Researcher: How does a binder cover exposed hydrophobic side chains while accommodating the acids and bases around them? This site on alligator interleukin-18-binding protein poses that problem for a 64-residue minibinder.

The target is: MCSPGADPRSAGAWLPLVLLCGCVQLCRTDASSKLLPEIIYPLKPLPRPALGANFSVSCEAKSAFRDMTIMYWLANLSFVEKLYPNGAVQEGAVRKEPTGTGVVMQRELRFKAFSNKDLNTHFMCVVKNPAGVATTTLQWQPETAAGTEGPVQDSLHS

The starting binder is: DQFEEILEEFSEEELEEILKDMTPFAMDLIEEIKESKNPEKIKEMLKPIQDFLKFLILYLKKNA

In silico complex, binder last:
Amino acid sequence: MCSPGADPRSAGAWLPLVLLCGCVQLCRTDASSKLLPEIIYPLKPLPRPALGANFSVSCEAKSAFRDMTIMYWLANLSFVEKLYPNGAVQEGAVRKEPTGTGVVMQRELRFKAFSNKDLNTHFMCVVKNPAGVATTTLQWQPETAAGTEGPVQDSLHS
Amino acid sequence: DQFEEILEEFSEEELEEILKDMTPFAMDLIEEIKESKNPEKIKEMLKPIQDFLKFLILYLKKNA
Repeated sequence: MCSPGADPRSAGAWLPLVLLCGCVQLCRTDASSKLLPEIIYPLKPLPRPALGANFSVSCEAKSAFRDMTIMYWLANLSFVEKLYPNGAVQEGAVRKEPTGTGVVMQRELRFKAFSNKDLNTHFMCVVKNPAGVATTTLQWQPETAAGTEGPVQDSLHS
Repeated sequence: DQFEEILEEFSEEELEEILKDMTPFAMDLIEEIKESKNPEKIKEMLKPIQDFLKFLILYLKKNA
């Protein structure tokens, strides 16, 4: 006898229901976690562009939802066009490549002439779908890229 | 249409989980729209909300 409001003393009657529910819940949990958006790039600090350089970087992500996935860049937690109304830094259009039931997406962040303002701006790519949010922040390699093998020991130059 | 594919590919339990996740997704987009003053960004964020409503209608029809 399986009784939802049951006396704990009849736990043996509930064991089959618990096993069935547990198995179903585990499958649902695994499927749900695989639906989260996944940022593929950028994941590591990038080589620092020369001042004045025309430079772009693409945020690349996978999503299980071809139609309900949004991707955008933030500059200091605002939309890029708010911090850069003159267009010195711009987003490109979202590009999508279908993959089975999902999508691989990319969206460029374009610097017309890379500047010290850009070095001091916190750029973050945000990807959202119904399952959740993924973010990545642009990080620049140190100016002395040739000596980046020693992490804290170069603090004399910082 | 991906919505038809999603309805066919996932179990009923998985679909219920996806639907439960869509509410906070839609609410988050609405908050972002409220904070934007850029009509083009608002348009970009409205599209997924419209898609969510379309998916919800298809799901309810499947279960009618």

Modeller: All structures and binding effects here are computed and would need confirming by experiment. Each variant is built from and compared with the reference, the best design so far.

Researcher: Does Pro48→Ala loosen the binder's hold?

Modeller: No, the predicted hold becomes firmer, making this the reference. In helix 3, proline only grazes target Asp67 and Met68, whereas alanine rests against target Ile70. The binder shifts, and its Lys41 gains a salt bridge to target Glu81. Alanine may suit both the helix and this nonpolar patch better.

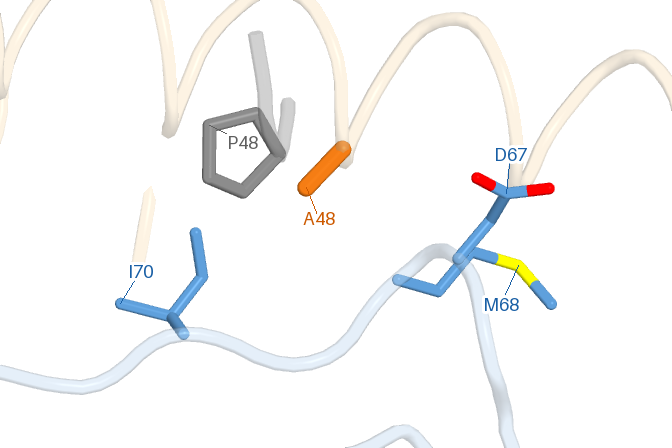
Pro48→Ala, with the old side chain gray, the new one orange, and target Asp67, Met68 and Ile70 blue. Only one of the repeated predictions is pictured each time, with dashes for its possible hydrogen bonds; the discussion ignores those that don't recur across predictions.

Researcher: Describe how affinity changes with Phe55→Leu.

Modeller: Predicted affinity falls. Both helix 3 side chains meet target Met68, but binder Ile6 loses contact with target Phe65. The larger ring may support the surrounding packing.

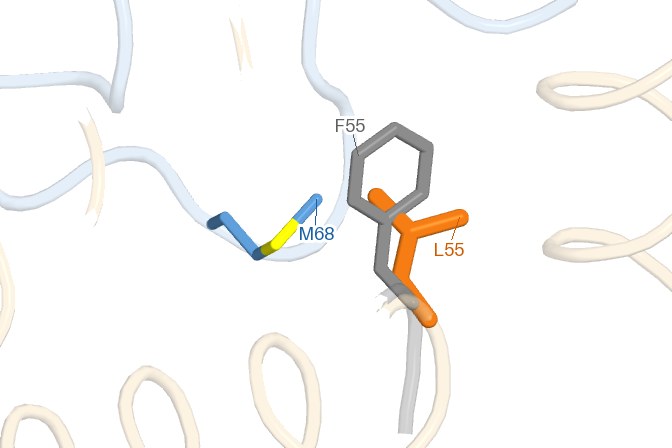
Phe55→Leu beside target Met68.

Researcher: Is Glu9→Gln likely to hurt the interaction?

Modeller: No, the modelled interaction stays about the same. Glutamate in helix 1 has no steady partner, while glutamine touches target Thr101 without evident benefit. Ties like this are not carried forward.

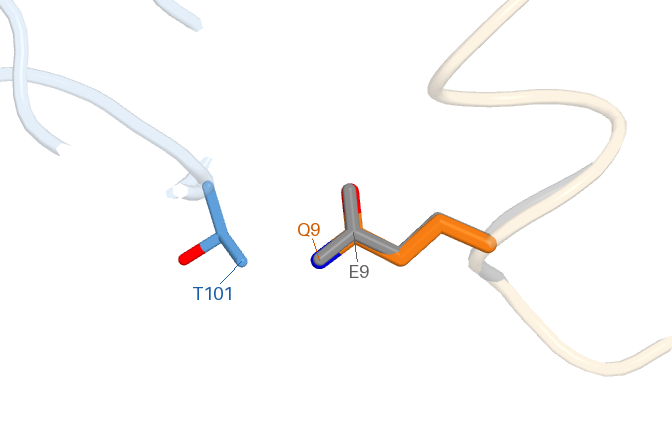
Glu9→Gln beside target Thr101.

Researcher: Does Lys41→Gln reduce binding?

Modeller: Yes, it reduces predicted binding. From helix 3, lysine forms salt bridges with target Glu81 and Glu91. Neutral glutamine instead leans on target Phe79, which apparently cannot compensate for the lost charge pairing.

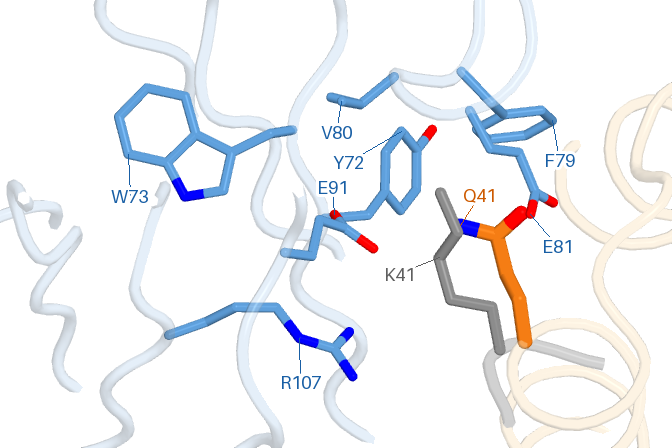
Lys41→Gln with target Phe79, Glu81 and Glu91.

Researcher: Does Glu32→Val lose or gain affinity relative to the reference?

Modeller: Neither, by prediction. In helix 2, valine gives up a hydrogen bond to target Tyr72 and a salt bridge to target Lys128, but still lies against target Tyr72 and Phe79. Covering those rings may matter more than the polar bonds.

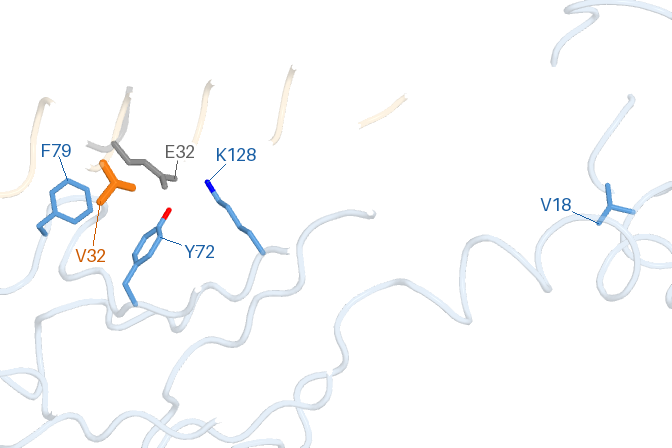
Glu32→Val with target Tyr72, Phe79 and Lys128.

Researcher: Assess whether Glu14→Leu + Glu17→Arg + Phe25→Met is likely to gain or lose affinity.

Modeller: It is expected to lose a great deal. Of these helix 2 residues, neither glutamate has a steady partner in the reference, while Phe25 nestles among target Met68, Lys128, Asn129 and Pro130. Losing the ring is a plausible cause, but three residues change together and the variant cannot be placed reliably on the target.

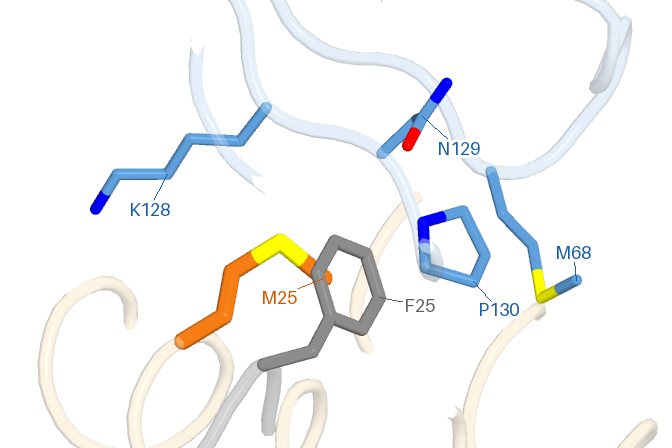
Phe25→Met with target Met68, Lys128, Asn129 and Pro130.

Researcher: Does Asp51→Glu weaken the hold?

Modeller: No, the predicted hold is essentially unaffected. Either acid in helix 3 touches target Asp67 and Met68, leaving negative charge beside negative charge.

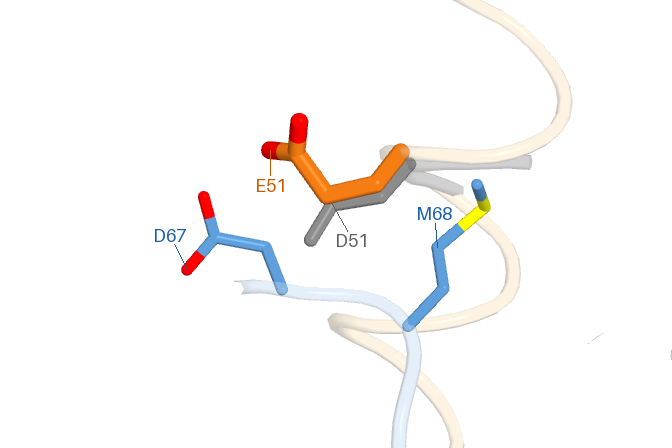
Asp51→Glu beside target Asp67 and Met68.

Researcher: Describe the effect of Asp51→Gln.

Modeller: Predicted affinity rises, and this variant becomes the reference. Glutamine keeps the contacts with target Asp67 and Met68 but carries no charge. Since similarly sized glutamate brings no gain, relief of repulsion is the likely reason.

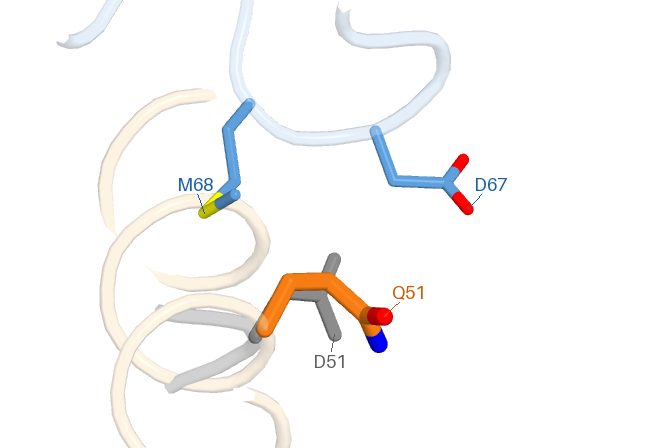
Asp51→Gln beside target Asp67 and Met68.

Researcher: Is Gln2→Glu + Glu17→Ser + Ile18→Val likely to hurt?

Modeller: Yes, it hurts the modelled interaction. In helix 1, Gln2 hydrogen-bonds to the backbone of target Ala64 and Arg66; glutamate loses those bonds and sits near the like charge of target Asp67. Serine gives up a contact with target Thr29, while valine keeps target Leu35 and adds Pro130 and Ala131 as the binder shifts. Position 2 is suspect, though not isolated.

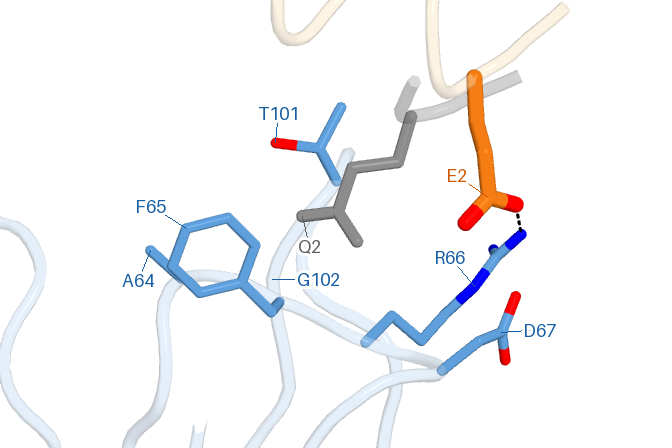
Gln2→Glu with target Ala64, Phe65, Arg66 and Asp67.

Researcher: Does Lys20→Glu + Pro24→Gly + Lys37→Gly reduce binding?

Modeller: No, predicted binding increases, and all three enter the reference. Positions 20 and 24 in helix 2 have no steady target contact before or after, and loop position 37 keeps its backbone hydrogen bond to target Glu81.

Elsewhere, binder Asp21, Met22 and Phe25 gain contacts with target Pro130, Phe65 and Ile70, respectively, while binder Ile18 leaves target Leu35. Removing proline may let the helix settle differently, but no single substitution can take the credit.

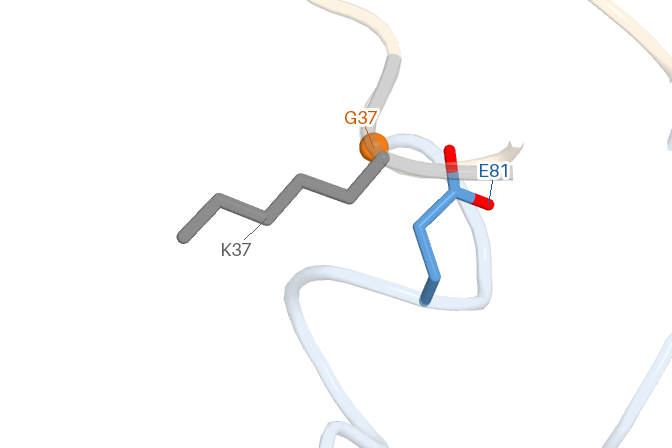
Lys37→Gly beside target Glu81.

Researcher: Does Asn38→Ser lose or gain affinity?

Modeller: Neither gain nor loss is predicted. This loop residue bonds to target Glu81 through its backbone, which serine supplies equally well.

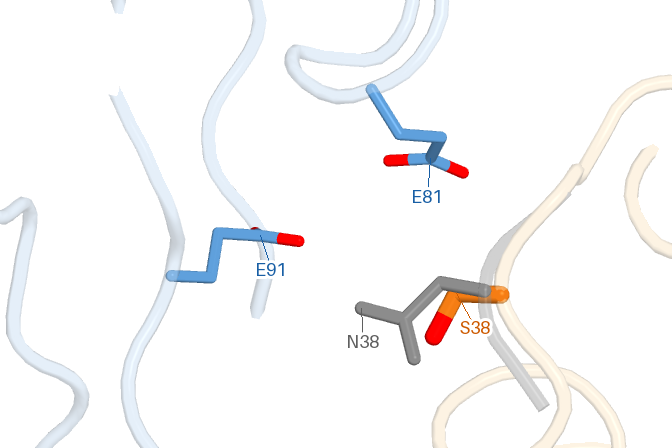
Asn38→Ser with target Glu81 and Glu91.

Researcher: Assess the likely effect of Phe10→Tyr.

Modeller: Computed affinity probably holds. In the loop after helix 1, phenylalanine brushes target Leu35, whereas tyrosine rests on target Ala31. The new contact seems to add little.

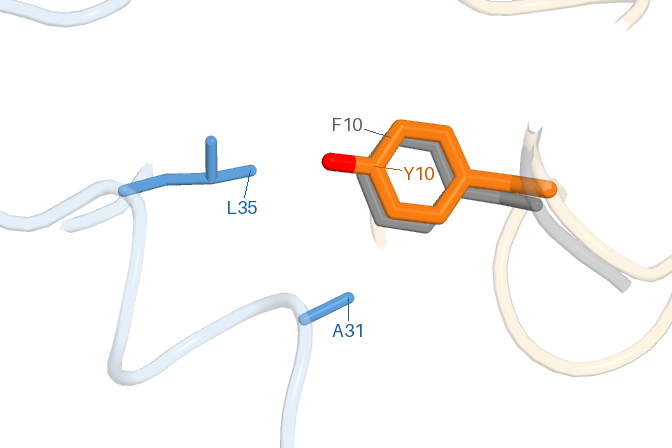
Phe10→Tyr with target Ala31 and Leu35.

Researcher: Does Glu17→Asn loosen the hold?

Modeller: No, the modelled hold is about the same. In the current reference, glutamate forms a salt bridge with target Arg28 and a hydrogen bond with target Thr29; asparagine merely skims that arginine. Competition from water may make these bonds worth little.

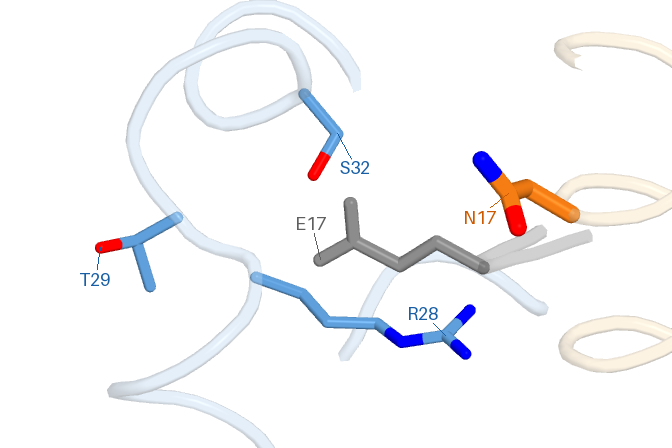
Glu17→Asn with target Arg28, Thr29 and Ser32.

Researcher: Describe what Asp28→Ala does to affinity.

Modeller: Predicted affinity holds steady. Both helix 2 residues scarcely reach target Lys128, so there appears to be little to lose.

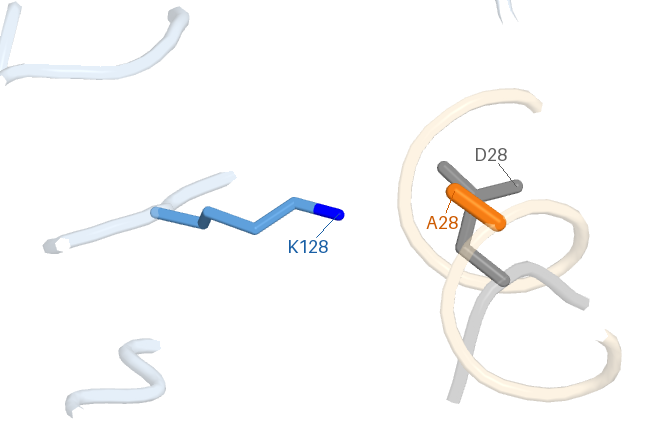
Asp28→Ala beside target Lys128.

Researcher: Is Glu35→Tyr likely to harm the interaction?

Modeller: No, it is expected to stay much the same. At the end of helix 2, either residue touches target Phe79 and makes a backbone hydrogen bond to target Lys82. The ring finds no additional partner.

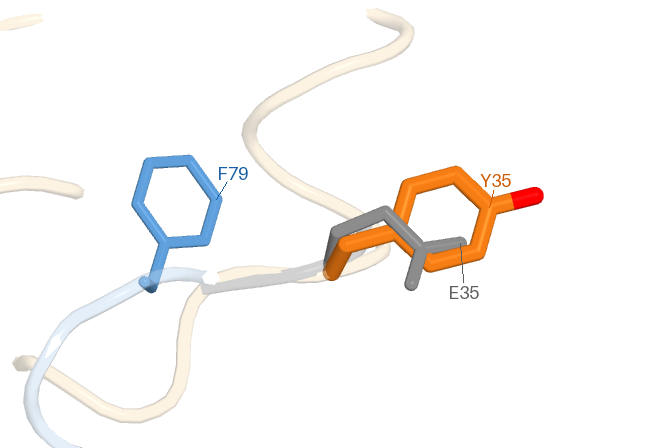
Glu35→Tyr beside target Phe79.

Researcher: Does Phe25→Ile reduce binding?

Modeller: Yes, predicted binding drops sharply. Phenylalanine spans target Met68, Ile70, Lys128, Asn129 and Pro130, while isoleucine reaches only target Lys128 and Gly132. Binder Asp21 and Met22 also lose packing, and new contacts elsewhere do not compensate. A shorter, branched side chain apparently cannot replace the broad ring, which fits the earlier loss in the variant carrying methionine here.

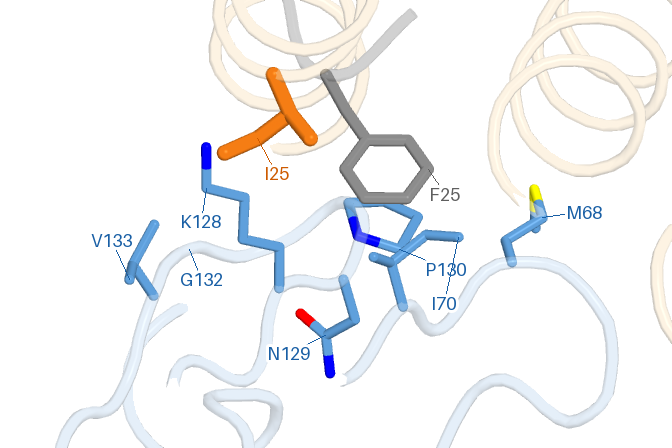
Phe25→Ile with target Met68, Ile70, Lys128, Pro130 and Gly132.

Researcher: Does Phe10→Leu + Met22→Leu + Asn38→Ser lose or gain affinity?

Modeller: It loses predicted affinity. Leu10 has no steady partner, and Ser38 keeps the backbone bond. Leu22 retains target Met68 and Pro130 but loses target Phe65, while neighbouring binder Asp21 parts from target Arg28 and Pro130. Methionine's flexible reach may matter. Ser38 is neutral alone, but the effects of the two leucines cannot be separated.

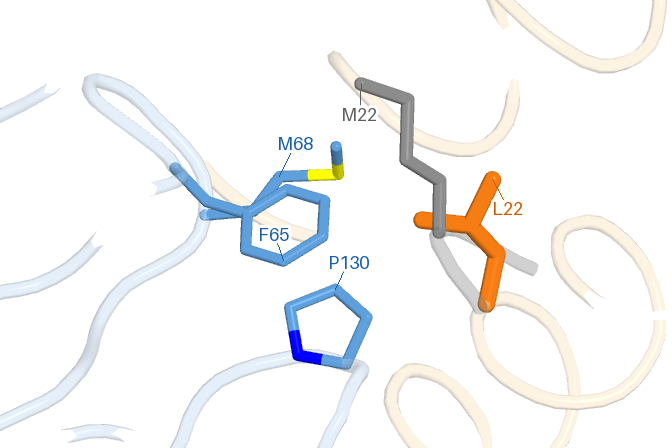
Met22→Leu with target Phe65, Met68 and Pro130.

Researcher: Assess whether Leu29→Met gains or loses affinity.

Modeller: Likely neither, according to the predictions. Both hydrophobic side chains reach target Ile70 from helix 2 and seem to cover it equally well.

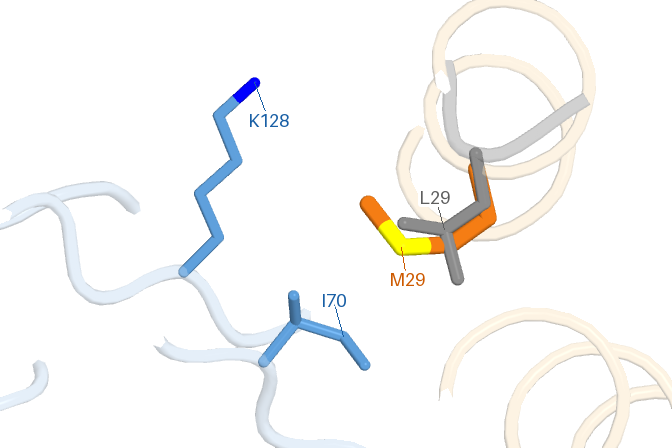
Leu29→Met with target Ile70 and Lys128.

Researcher: Does Glu17→Thr weaken the hold?

Modeller: No, the predicted hold is largely unaffected. Threonine loses the bonds to target Arg28 and Thr29, and binder Asp21 also loses its salt bridge to that arginine. As with asparagine, this polar edge looks dispensable.

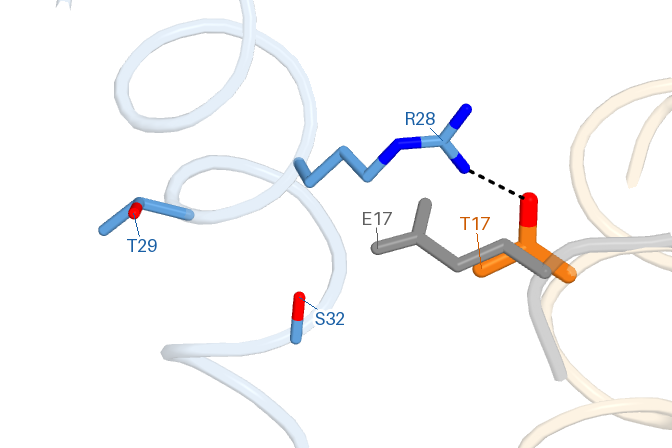
Glu17→Thr with target Arg28, Thr29 and Ser32.

Researcher: Which design is best overall?

Modeller: The one carrying Lys20→Glu + Pro24→Gly + Lys37→Gly + Pro48→Ala + Asp51→Gln. It is predicted to bind far better than the start, with a confidently modelled interface.

Its sequence is: DQFEEILEEFSEEELEEILEDMTGFAMDLIEEIKESGNPEKIKEMLKAIQQFLKFLILYLKKNA

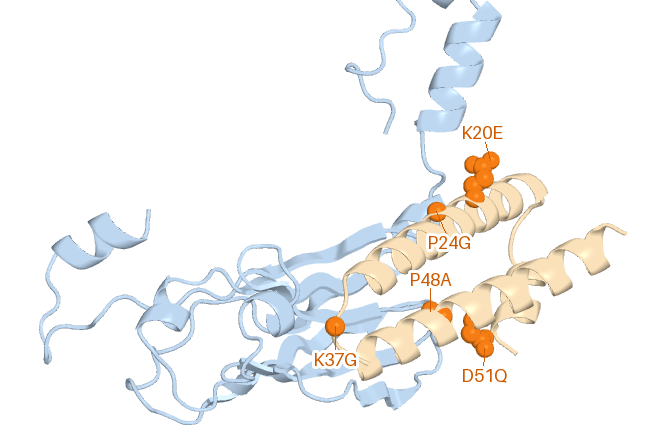
The final complex, with the target pale blue, the binder pale orange, and side chains that differ from the start as orange spheres.

Researcher: What does this target want from a binder?

Modeller: The predictions favor hydrophobic cover over target Phe65, Met68, Ile70 and Pro130. On the binder, that means above all the ring of Phe25, supported by alanine rather than proline at 48, leucine or methionine at 29, and possibly methionine at 22. Phenylalanine also fares better than leucine at 55, although it makes no steady contact in the final complex.

Around that patch, they favor a positive side chain at binder position 41, facing target Glu81 and Glu91, and neutral glutamine at 51, beside target Asp67. Binder Gln2 is probably worth keeping for its bonds to the target backbone, and binder Glu20, Gly24 and Gly37 are favored as a set. Binder positions 9, 10, 17, 28, 32, 35 and 38 tolerate the single substitutions tried, without gain. The changes to avoid are removing the ring at 25, neutralizing 41, and placing an acid near target Asp67.